# Reading a minibinder interface, substitution by substitution

Our target is the UPF0102 protein GX466_01420 from a Cloacimonadota bacterium: MQQQKAKEIFHVGEDLAAKFLANKGYAIVARNFRASTGEIDIIATRDDLLVFVEVKTRSKHSIKQALMNVSFTKRKRITLTAQRYTIQHPECVKSRIRFDLIVVLYFCHTDSYQIEHLEDAFLPEL

We start from this 65-residue minibinder: MSKKEKKKLKQKILLILWIALVYFYNKYSKLKEKYPGNKIINKIMEIIEKLFVEVLKEQIKTFNQ

Co-folded model of the target and the binder:
């Protein structure tokens, strides 16, 4: 029974992150982009900027530790997958590339969400 | 080296170059924010953008082989 709420929170978190970015003036060009190398949660553009966004959705209980960081292994997968996106979409060739993190926190007491957007959260990794 | 081995090496070199270009562009973008209108920083960013175009052309060519 509680598993359905957890799945709903994940989907709401990604939707909220996309809406948050749109409200900041980004255009969402892809969601859940997959390649053999991995998956990218949100890909967005604004002006000459192409942003690859990782979304972390957590309950309040896990707020501190890894929330503001993307693991080394995850950064490598996102880097390779972002490269695959640029090969498949040569129209973005002159875009400036940035990797962001959005943390969506769910508060069960108030059934509410808090969003933290870390622009330029990590550099590409081999 | 076989043709297959040469292709894999080229793909790895292009990936390394792409990663380096992303890194340096981000670095100089931050410097541009600190020193807006600096012509040297702007010129370096233009060079990096030109190199991105060249690396992408080679990546597409190699990927389609």
């Amino acid at each position: 029974m509680q598993q359905q709420k957890a799945k709903e929170i994940f989907h709401v978190g990604e939707d909220l992150a996309a809406k948050f970015l749109a409200n900041k003036g980004y255009a969402i060009v892809a969601r859940n982009f997959r390649a053999s190398t991995g998956e990218i949660d949100i890909i967005a553009t604004r002006d000459d900027l192409l942003v690859f966004v990782e979304v972390k959705t957590r309950s309040k209980h896990s707020i501190k530790q890894a929330l503001m960081n993307v693991s080394f292994t995850k950064r490598k997968r996102i880097t390779l997958t972002a490269q695959r996106y640029t090969i498949q979409h040569p129209e973005c060739v002159k875009s400036r590339i940035r990797f962001d993190l959005i943390v969506v926190l769910y508060f069960c007491h108030t059934d509410s969400y808090q969003i933290e957007h870390l622009e330029d959260a990590f550099l590409p990794e081999l | 080296m076989s043709k297959k081995e040469k292709k894999k090496l080229k793909q790895k070199i292009l990936l390394i170059l792409w990663i380096a270009l992303v890194y340096f562009y981000n670095k100089y973008s931050k410097l541009k924010e600190k020193y807006p209108g600096n012509k040297i920083i702007n010129k370096i960013m233009e060079i990096i953008e030109k190199l991105f175009v060249e690396v992408l052309k080679e990546q597409i060519k190699t990927f389609n082989q």

The site combines a helical stretch of the target, from Thr79 to Val93, the strand carrying Arg96 and Ile97, and the loop from Asp120 to Leu126. Two binder helices cover it. Below, residues numbered up to 65 are the binder's, and higher numbers are the target's.

All structures here are computer models, and every binding effect is predicted from them rather than measured. Each step modifies the best design so far, which we call the parent.

## 1. Position 49

We begin with p.Glu49Asn, at a second-helix glutamate with no lasting target contact. With it in place, the target is predicted to be engaged far worse than by the parent. The variant cannot be placed reliably, and the contacts do not tell us why.

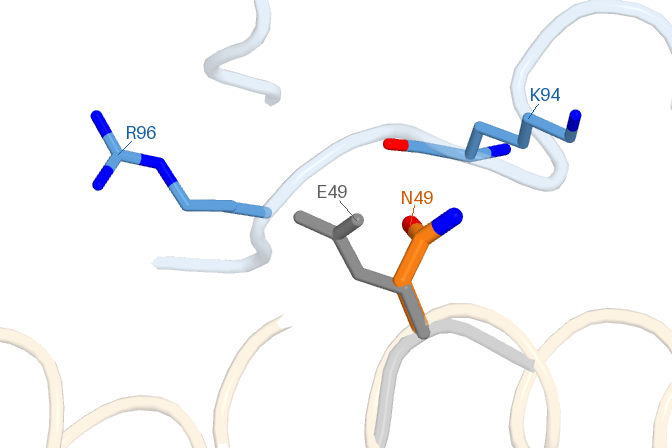
Here p.Glu49Asn is overlaid on the parent's pose near Lys94 and Arg96, with the old side chain gray, the new one orange and target residues blue. In every panel, a dashed line is a polar contact in that particular model; the text counts only contacts that most of the models share.

## 2. Positions 15, 19 and 53

Next comes p.Leu15His/p.Ile19Asp/p.Val53Asp. Leu15 rests on the target's Leu80, Gln83 and Leu126, Ile19 on Thr79, Pro124 and Leu126, and Val53 on Val93 and Lys94. Bearing these substitutions, the binder is predicted to bind much less strongly. No dependable pose emerges. Burying polar groups costs them their water, a plausible penalty at any of these positions.

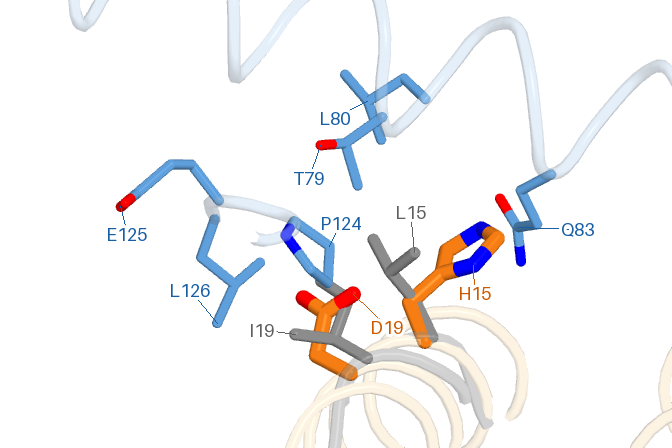
Substitutions p.Leu15His/p.Ile19Asp are overlaid on the parent's pose near Leu80, Pro124 and Leu126.

## 3. Positions 56 and 60

Now take p.Leu56Val/p.Ile60Leu. Leu56 touches the target's Thr86, Ile87, Pro90 and Val93, and Ile60 touches Ile87 and Pro90. The binder is expected to bind about as tightly, so the parent stays. Val56 keeps only Val93 and Leu60 only Ile87, while the binder's Trp18 gains a hydrogen bond to Thr86. This patch seems to tolerate lighter packing.

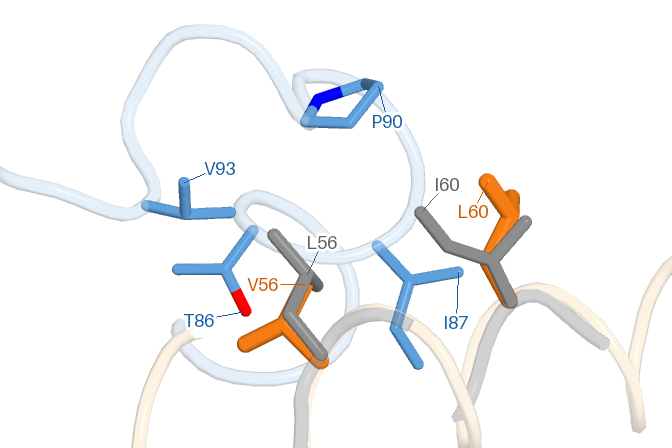
Substitutions p.Leu56Val/p.Ile60Leu face Thr86, Ile87, Pro90 and Val93.

## 4. Positions 19, 23 and 25

In p.Ile19Asn/p.Tyr23Glu/p.Tyr25Asp, Ile19 changes along with two tyrosines, which lie against the target's Leu123 and Arg96 respectively. The prediction marks this variant as strongly affinity-lowering. Its placement is uncertain. Lost nonpolar contact with the target's loop is a likely cause, though no substitution is isolated.

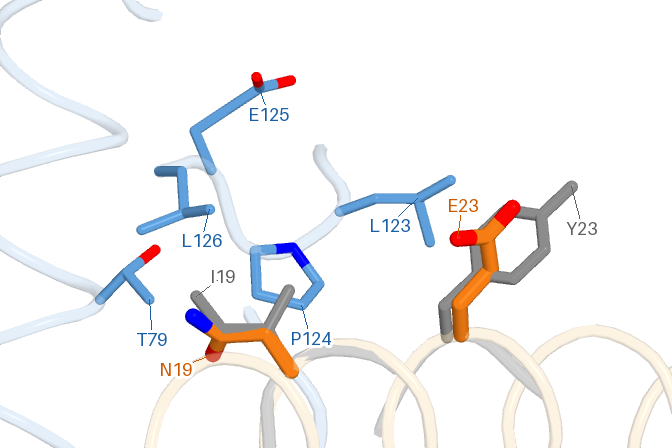
Substitutions p.Ile19Asn/p.Tyr23Glu are overlaid on the parent's pose near Leu123, Pro124 and Leu126.

## 5. Position 22

With p.Val22Ala we shorten a side chain lying between the target's Ile97 and Pro124. The predicted outcome, compared with the parent, is a large loss. No convincing complex forms in the model. Removing just two methyl groups probably leaves a hollow in the middle of the interface.

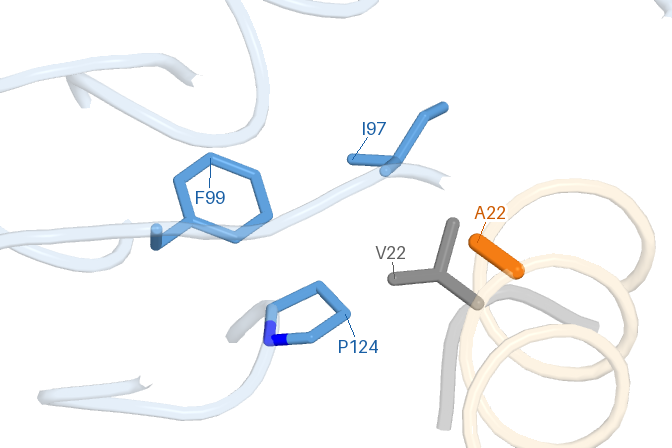
Substitution p.Val22Ala is shown with Ile97, Phe99 and Pro124.

## 6. Positions 19, 25 and 56

Consider p.Ile19Arg/p.Tyr25Lys/p.Leu56Phe, which replaces residues facing the target's Pro124, Arg96 and Ile87, respectively. There is reason to expect that it makes binding far weaker. The pose is unresolved. A buried charge at 19, repulsion from Arg96 or crowding at 56 could each contribute.

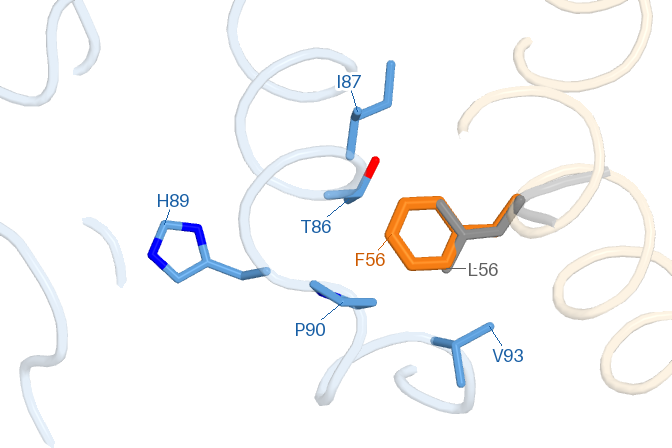
Substitution p.Leu56Phe is overlaid on the parent's pose near Thr86, Ile87, Pro90 and Val93.

## 7. Positions 16, 19 and 63

We turn to p.Ile16Leu/p.Ile19Lys/p.Phe63Ala. Both isoleucines touch the target's Leu126, and Phe63 covers Ile87. With these in place, the target is predicted to be engaged far worse. The model settles on no pose. Every variant with a polar residue at 19 has fared this way, which suggests a hydrophobic requirement, although other substitutions always came along.

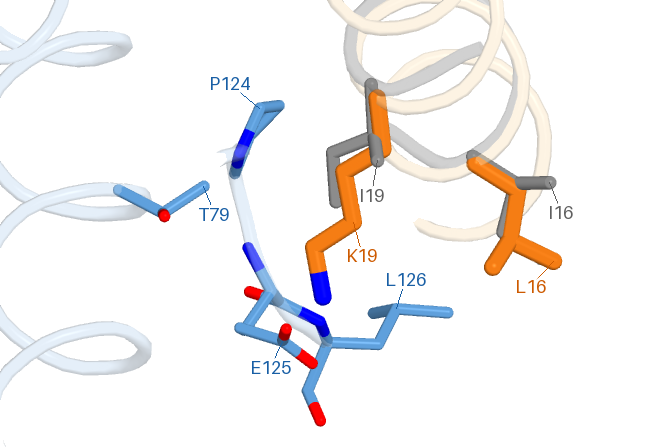
Substitutions p.Ile16Leu/p.Ile19Lys are overlaid on the parent's pose near Thr79, Pro124 and Leu126.

## 8. Positions 26, 33 and 56

Here is p.Asn26Ser/p.Glu33Lys/p.Leu56Ser. Asn26 grazes the target's Ile97 and Asp120, Glu33 has no stable partner, and Leu56 sits on the patch around Ile87. Bearing these substitutions, the binder is predicted to bind much more strongly, and becomes the new parent.

Ser26 hydrogen-bonds to Asp120, Lys33 has no partner either, and Ser56 just brushes Val93. Elsewhere, Tyr25 gains a hydrogen bond to Arg96 and Gln59 meets Gln83, while Trp18 leaves Ile97 and Val53 leaves Val93. A short hydroxyl side chain suits a nearby carboxylate, but the credit belongs to the set.

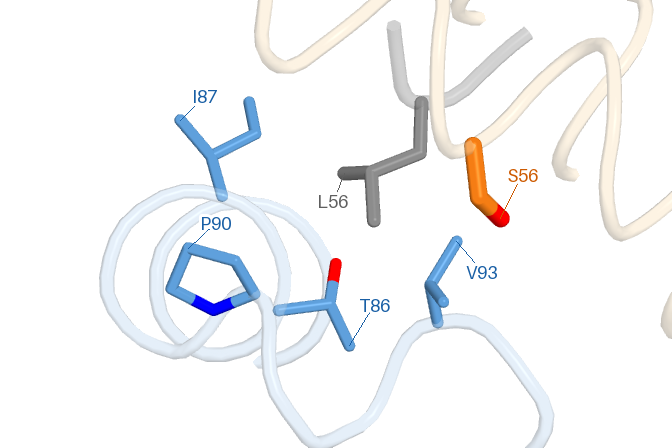
Substitution p.Leu56Ser is shown with Thr86, Ile87, Pro90 and Val93.

## 9. Positions 15 and 30

In p.Leu15Trp/p.Lys30Pro, we replace the leucine against the target's Leu80, Gln83 and Leu126, and the lysine salt-bridged to Asp120. The binder is expected to bind far less tightly. Trp15 adds Thr79, but Trp18 loses Ala82, and Pro30 makes no steady contact. Proline may disrupt the helix, or tryptophan may be too bulky.

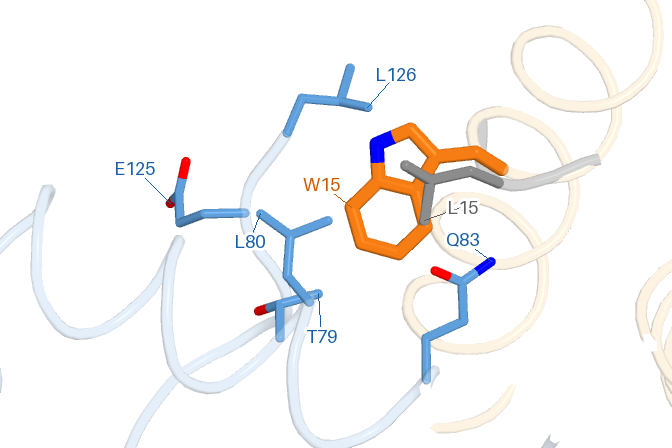
Substitution p.Leu15Trp sits among Thr79, Leu80, Gln83 and Leu126.

## 10. Positions 16, 25 and 63

Next, p.Ile16Ser/p.Tyr25Arg/p.Phe63Asn changes the residues touching the target's Leu126, Arg96 and Ile87, respectively. The prediction classes it as affinity-preserving, and we keep the parent. Ser16 hardly reaches Leu126, Arg25 hydrogen-bonds to the Ser95 backbone, and Asn63 bonds to Arg84 while retaining Ile87. Trp18 regains Ile97, and Ser26 loses its bond to Asp120. These exchanges may simply cancel.

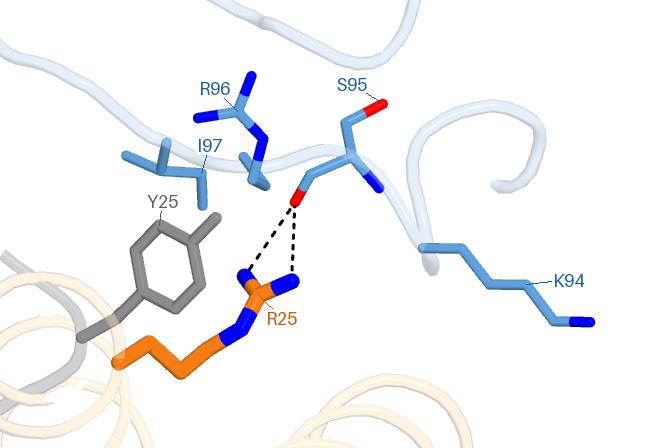
Substitution p.Tyr25Arg is shown with Lys94, Ser95, Arg96 and Ile97.

## 11. Position 22

With p.Val22Ile, we add one carbon between the target's Ile97 and Pro124. The predicted outcome against the parent is a gain, and we carry it forward. Ile22 keeps both partners and Trp18 regains Ile97, although Lys30 loses its salt bridge. Taken with the alanine result, this suggests a pocket that rewards fuller hydrophobic filling.

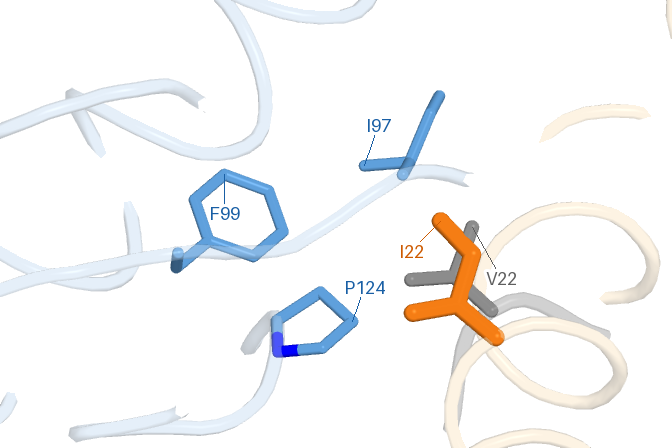
Substitution p.Val22Ile is shown with Ile97, Phe99 and Pro124.

## 12. Position 60

Now p.Ile60Val trims the residue on the target's Ile87 and Pro90. There is reason to expect binding that is neither stronger nor weaker, so the parent stands. Val60 retains only Pro90, while Lys57 reaches Val93 and Gln59 hydrogen-bonds to Gln83. Neighbours apparently compensate.

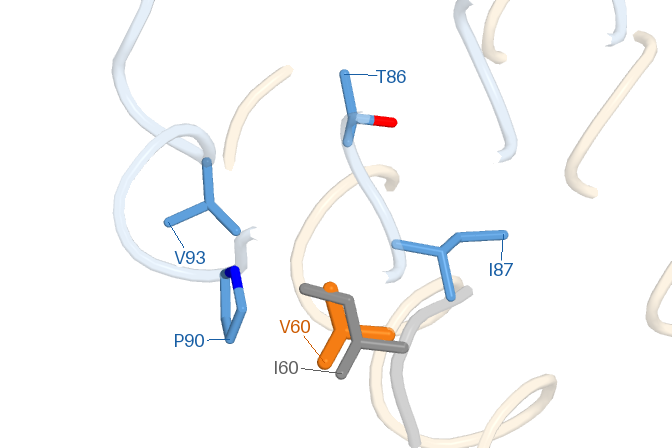
Substitution p.Ile60Val faces Thr86, Ile87, Pro90 and Val93.

## 13. Positions 23, 52 and 59

Take p.Tyr23Met/p.Phe52Ile/p.Gln59Ala. Tyr23 touches the target's Leu123, Phe52 touches Ile97, and Gln59 lies along Gln83 and Ile87. With these in place, the target is predicted to be engaged worse. Met23 reaches both Leu123 and Pro124, but Ala59 only skims Gln83, Ile52 has no steady contact, and Trp18 loses Ile97. Uncovering Ile97 may be part of the cost.

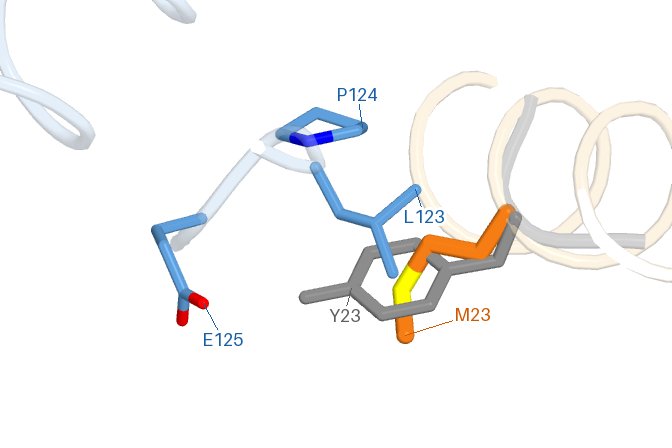
Substitution p.Tyr23Met is shown with Leu123, Pro124 and Glu125.

## 14. Positions 12, 15 and 19

In p.Lys12Glu/p.Leu15Phe/p.Ile19Val, we change a lysine without a steady partner and two residues that share the target's Leu126. Bearing these substitutions, the binder is predicted to bind with about unchanged strength, and the parent stays. Glu12 remains unengaged, Phe15 picks up Thr79 as Val19 releases it, and Ile60 loses Ile87. The ring might be making up for the smaller valine.

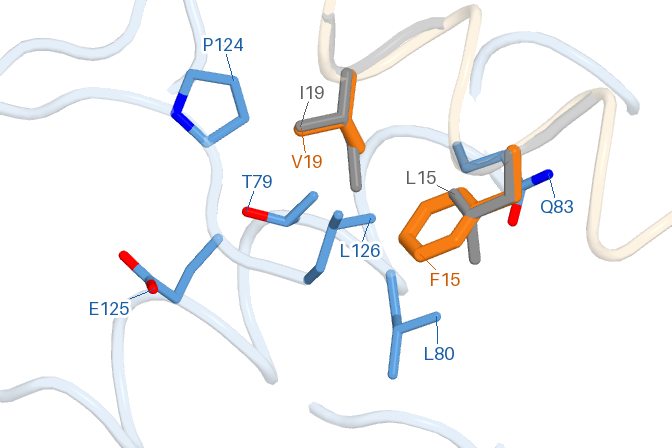
Substitutions p.Leu15Phe/p.Ile19Val sit among Thr79, Leu80, Pro124 and Leu126.

## 15. Position 19

Here p.Ile19Val comes alone, at the residue touching the target's Thr79, Pro124 and Leu126. The binder is expected to bind about as tightly, so we retain isoleucine. Val19 again drops Thr79. In the second helix, Lys57 and Ile60 reach Val93, Ile60 leaves Ile87, and Gln59 bonds to Gln83. Valine therefore seems to need no help from Phe15, and hydrophobic character may matter more here than exact size.

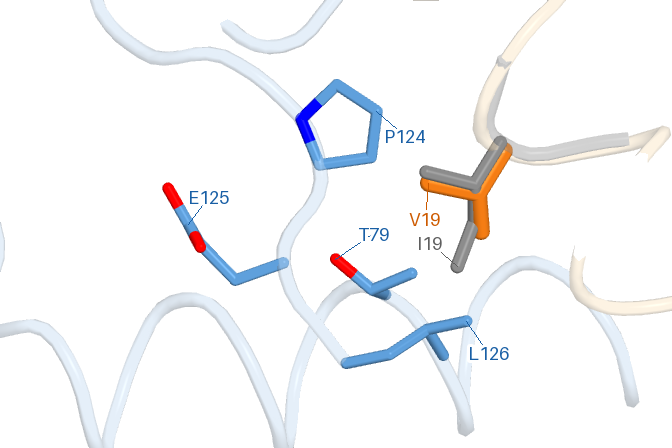
Substitution p.Ile19Val is shown with Thr79, Pro124 and Leu126.

## 16. Positions 15 and 25

Consider p.Leu15Tyr/p.Tyr25Asp. Leu15 contacts the target's Leu80, Gln83 and Leu126, while Tyr25 leans on Arg96 and hydrogen-bonds to it. The prediction marks this variant as affinity-enhancing, and we adopt it.

Tyr15 keeps those contacts, adds Thr79 and hydrogen-bonds to the Leu80 backbone, which phenylalanine's side chain cannot do. Asp25 forms a salt bridge with Arg96, Ser29 also bonds to Arg96, and Lys30 recovers Asp120. Either substitution could be responsible. Asp25 also appeared in step 4, so that loss more likely arose at 19 or 23.

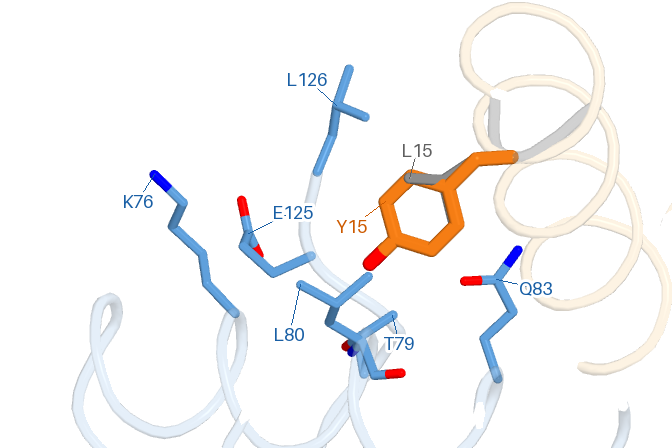
Substitution p.Leu15Tyr sits among Thr79, Leu80, Gln83 and Leu126.

## What this target wants

The best design overall carries p.Leu15Tyr/p.Val22Ile/p.Tyr25Asp/p.Asn26Ser/p.Glu33Lys/p.Leu56Ser. Its modelled interface is confident, and it is predicted to bind far better than the starting design.

Its sequence is: MSKKEKKKLKQKILYILWIALIYFDSKYSKLKKKYPGNKIINKIMEIIEKLFVEVSKEQIKTFNQ

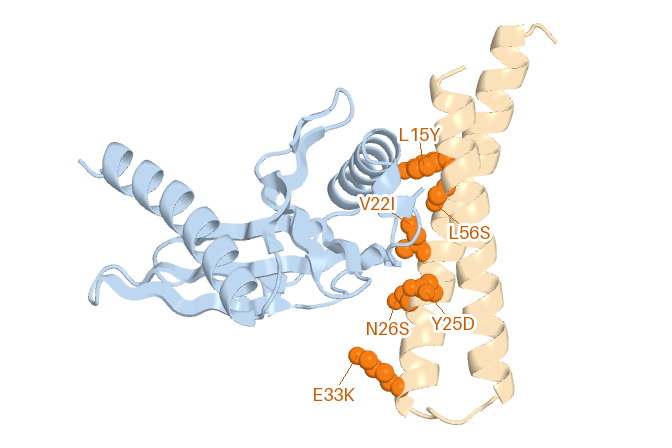
The final complex shows the target in pale blue and the binder in pale orange, with side chains that differ from the start as orange spheres.

The predictions favor a hydrophobic core on the binder's first helix: isoleucine at 22 against the target's Ile97 and Pro124, and isoleucine or valine at 19 against Pro124 and Leu126. Trp18 and the second helix's Phe52 help cover Ile97.

Around that core, the favored design pairs polar groups with specific target partners: Tyr15 with the Leu80 backbone, Asp25 and Ser29 with Arg96, and Ser26 and Lys30 with Asp120. The substitutions behind these arrived in combinations, so their individual worth is uncertain. Positions 56 and 60 appear to accept smaller side chains.

The predictions argue against alanine at 22 and, for reasons the contacts leave open, asparagine at 49. Less directly, they warn against polar or charged residues at 19, and against combining tryptophan at 15 with proline at 30.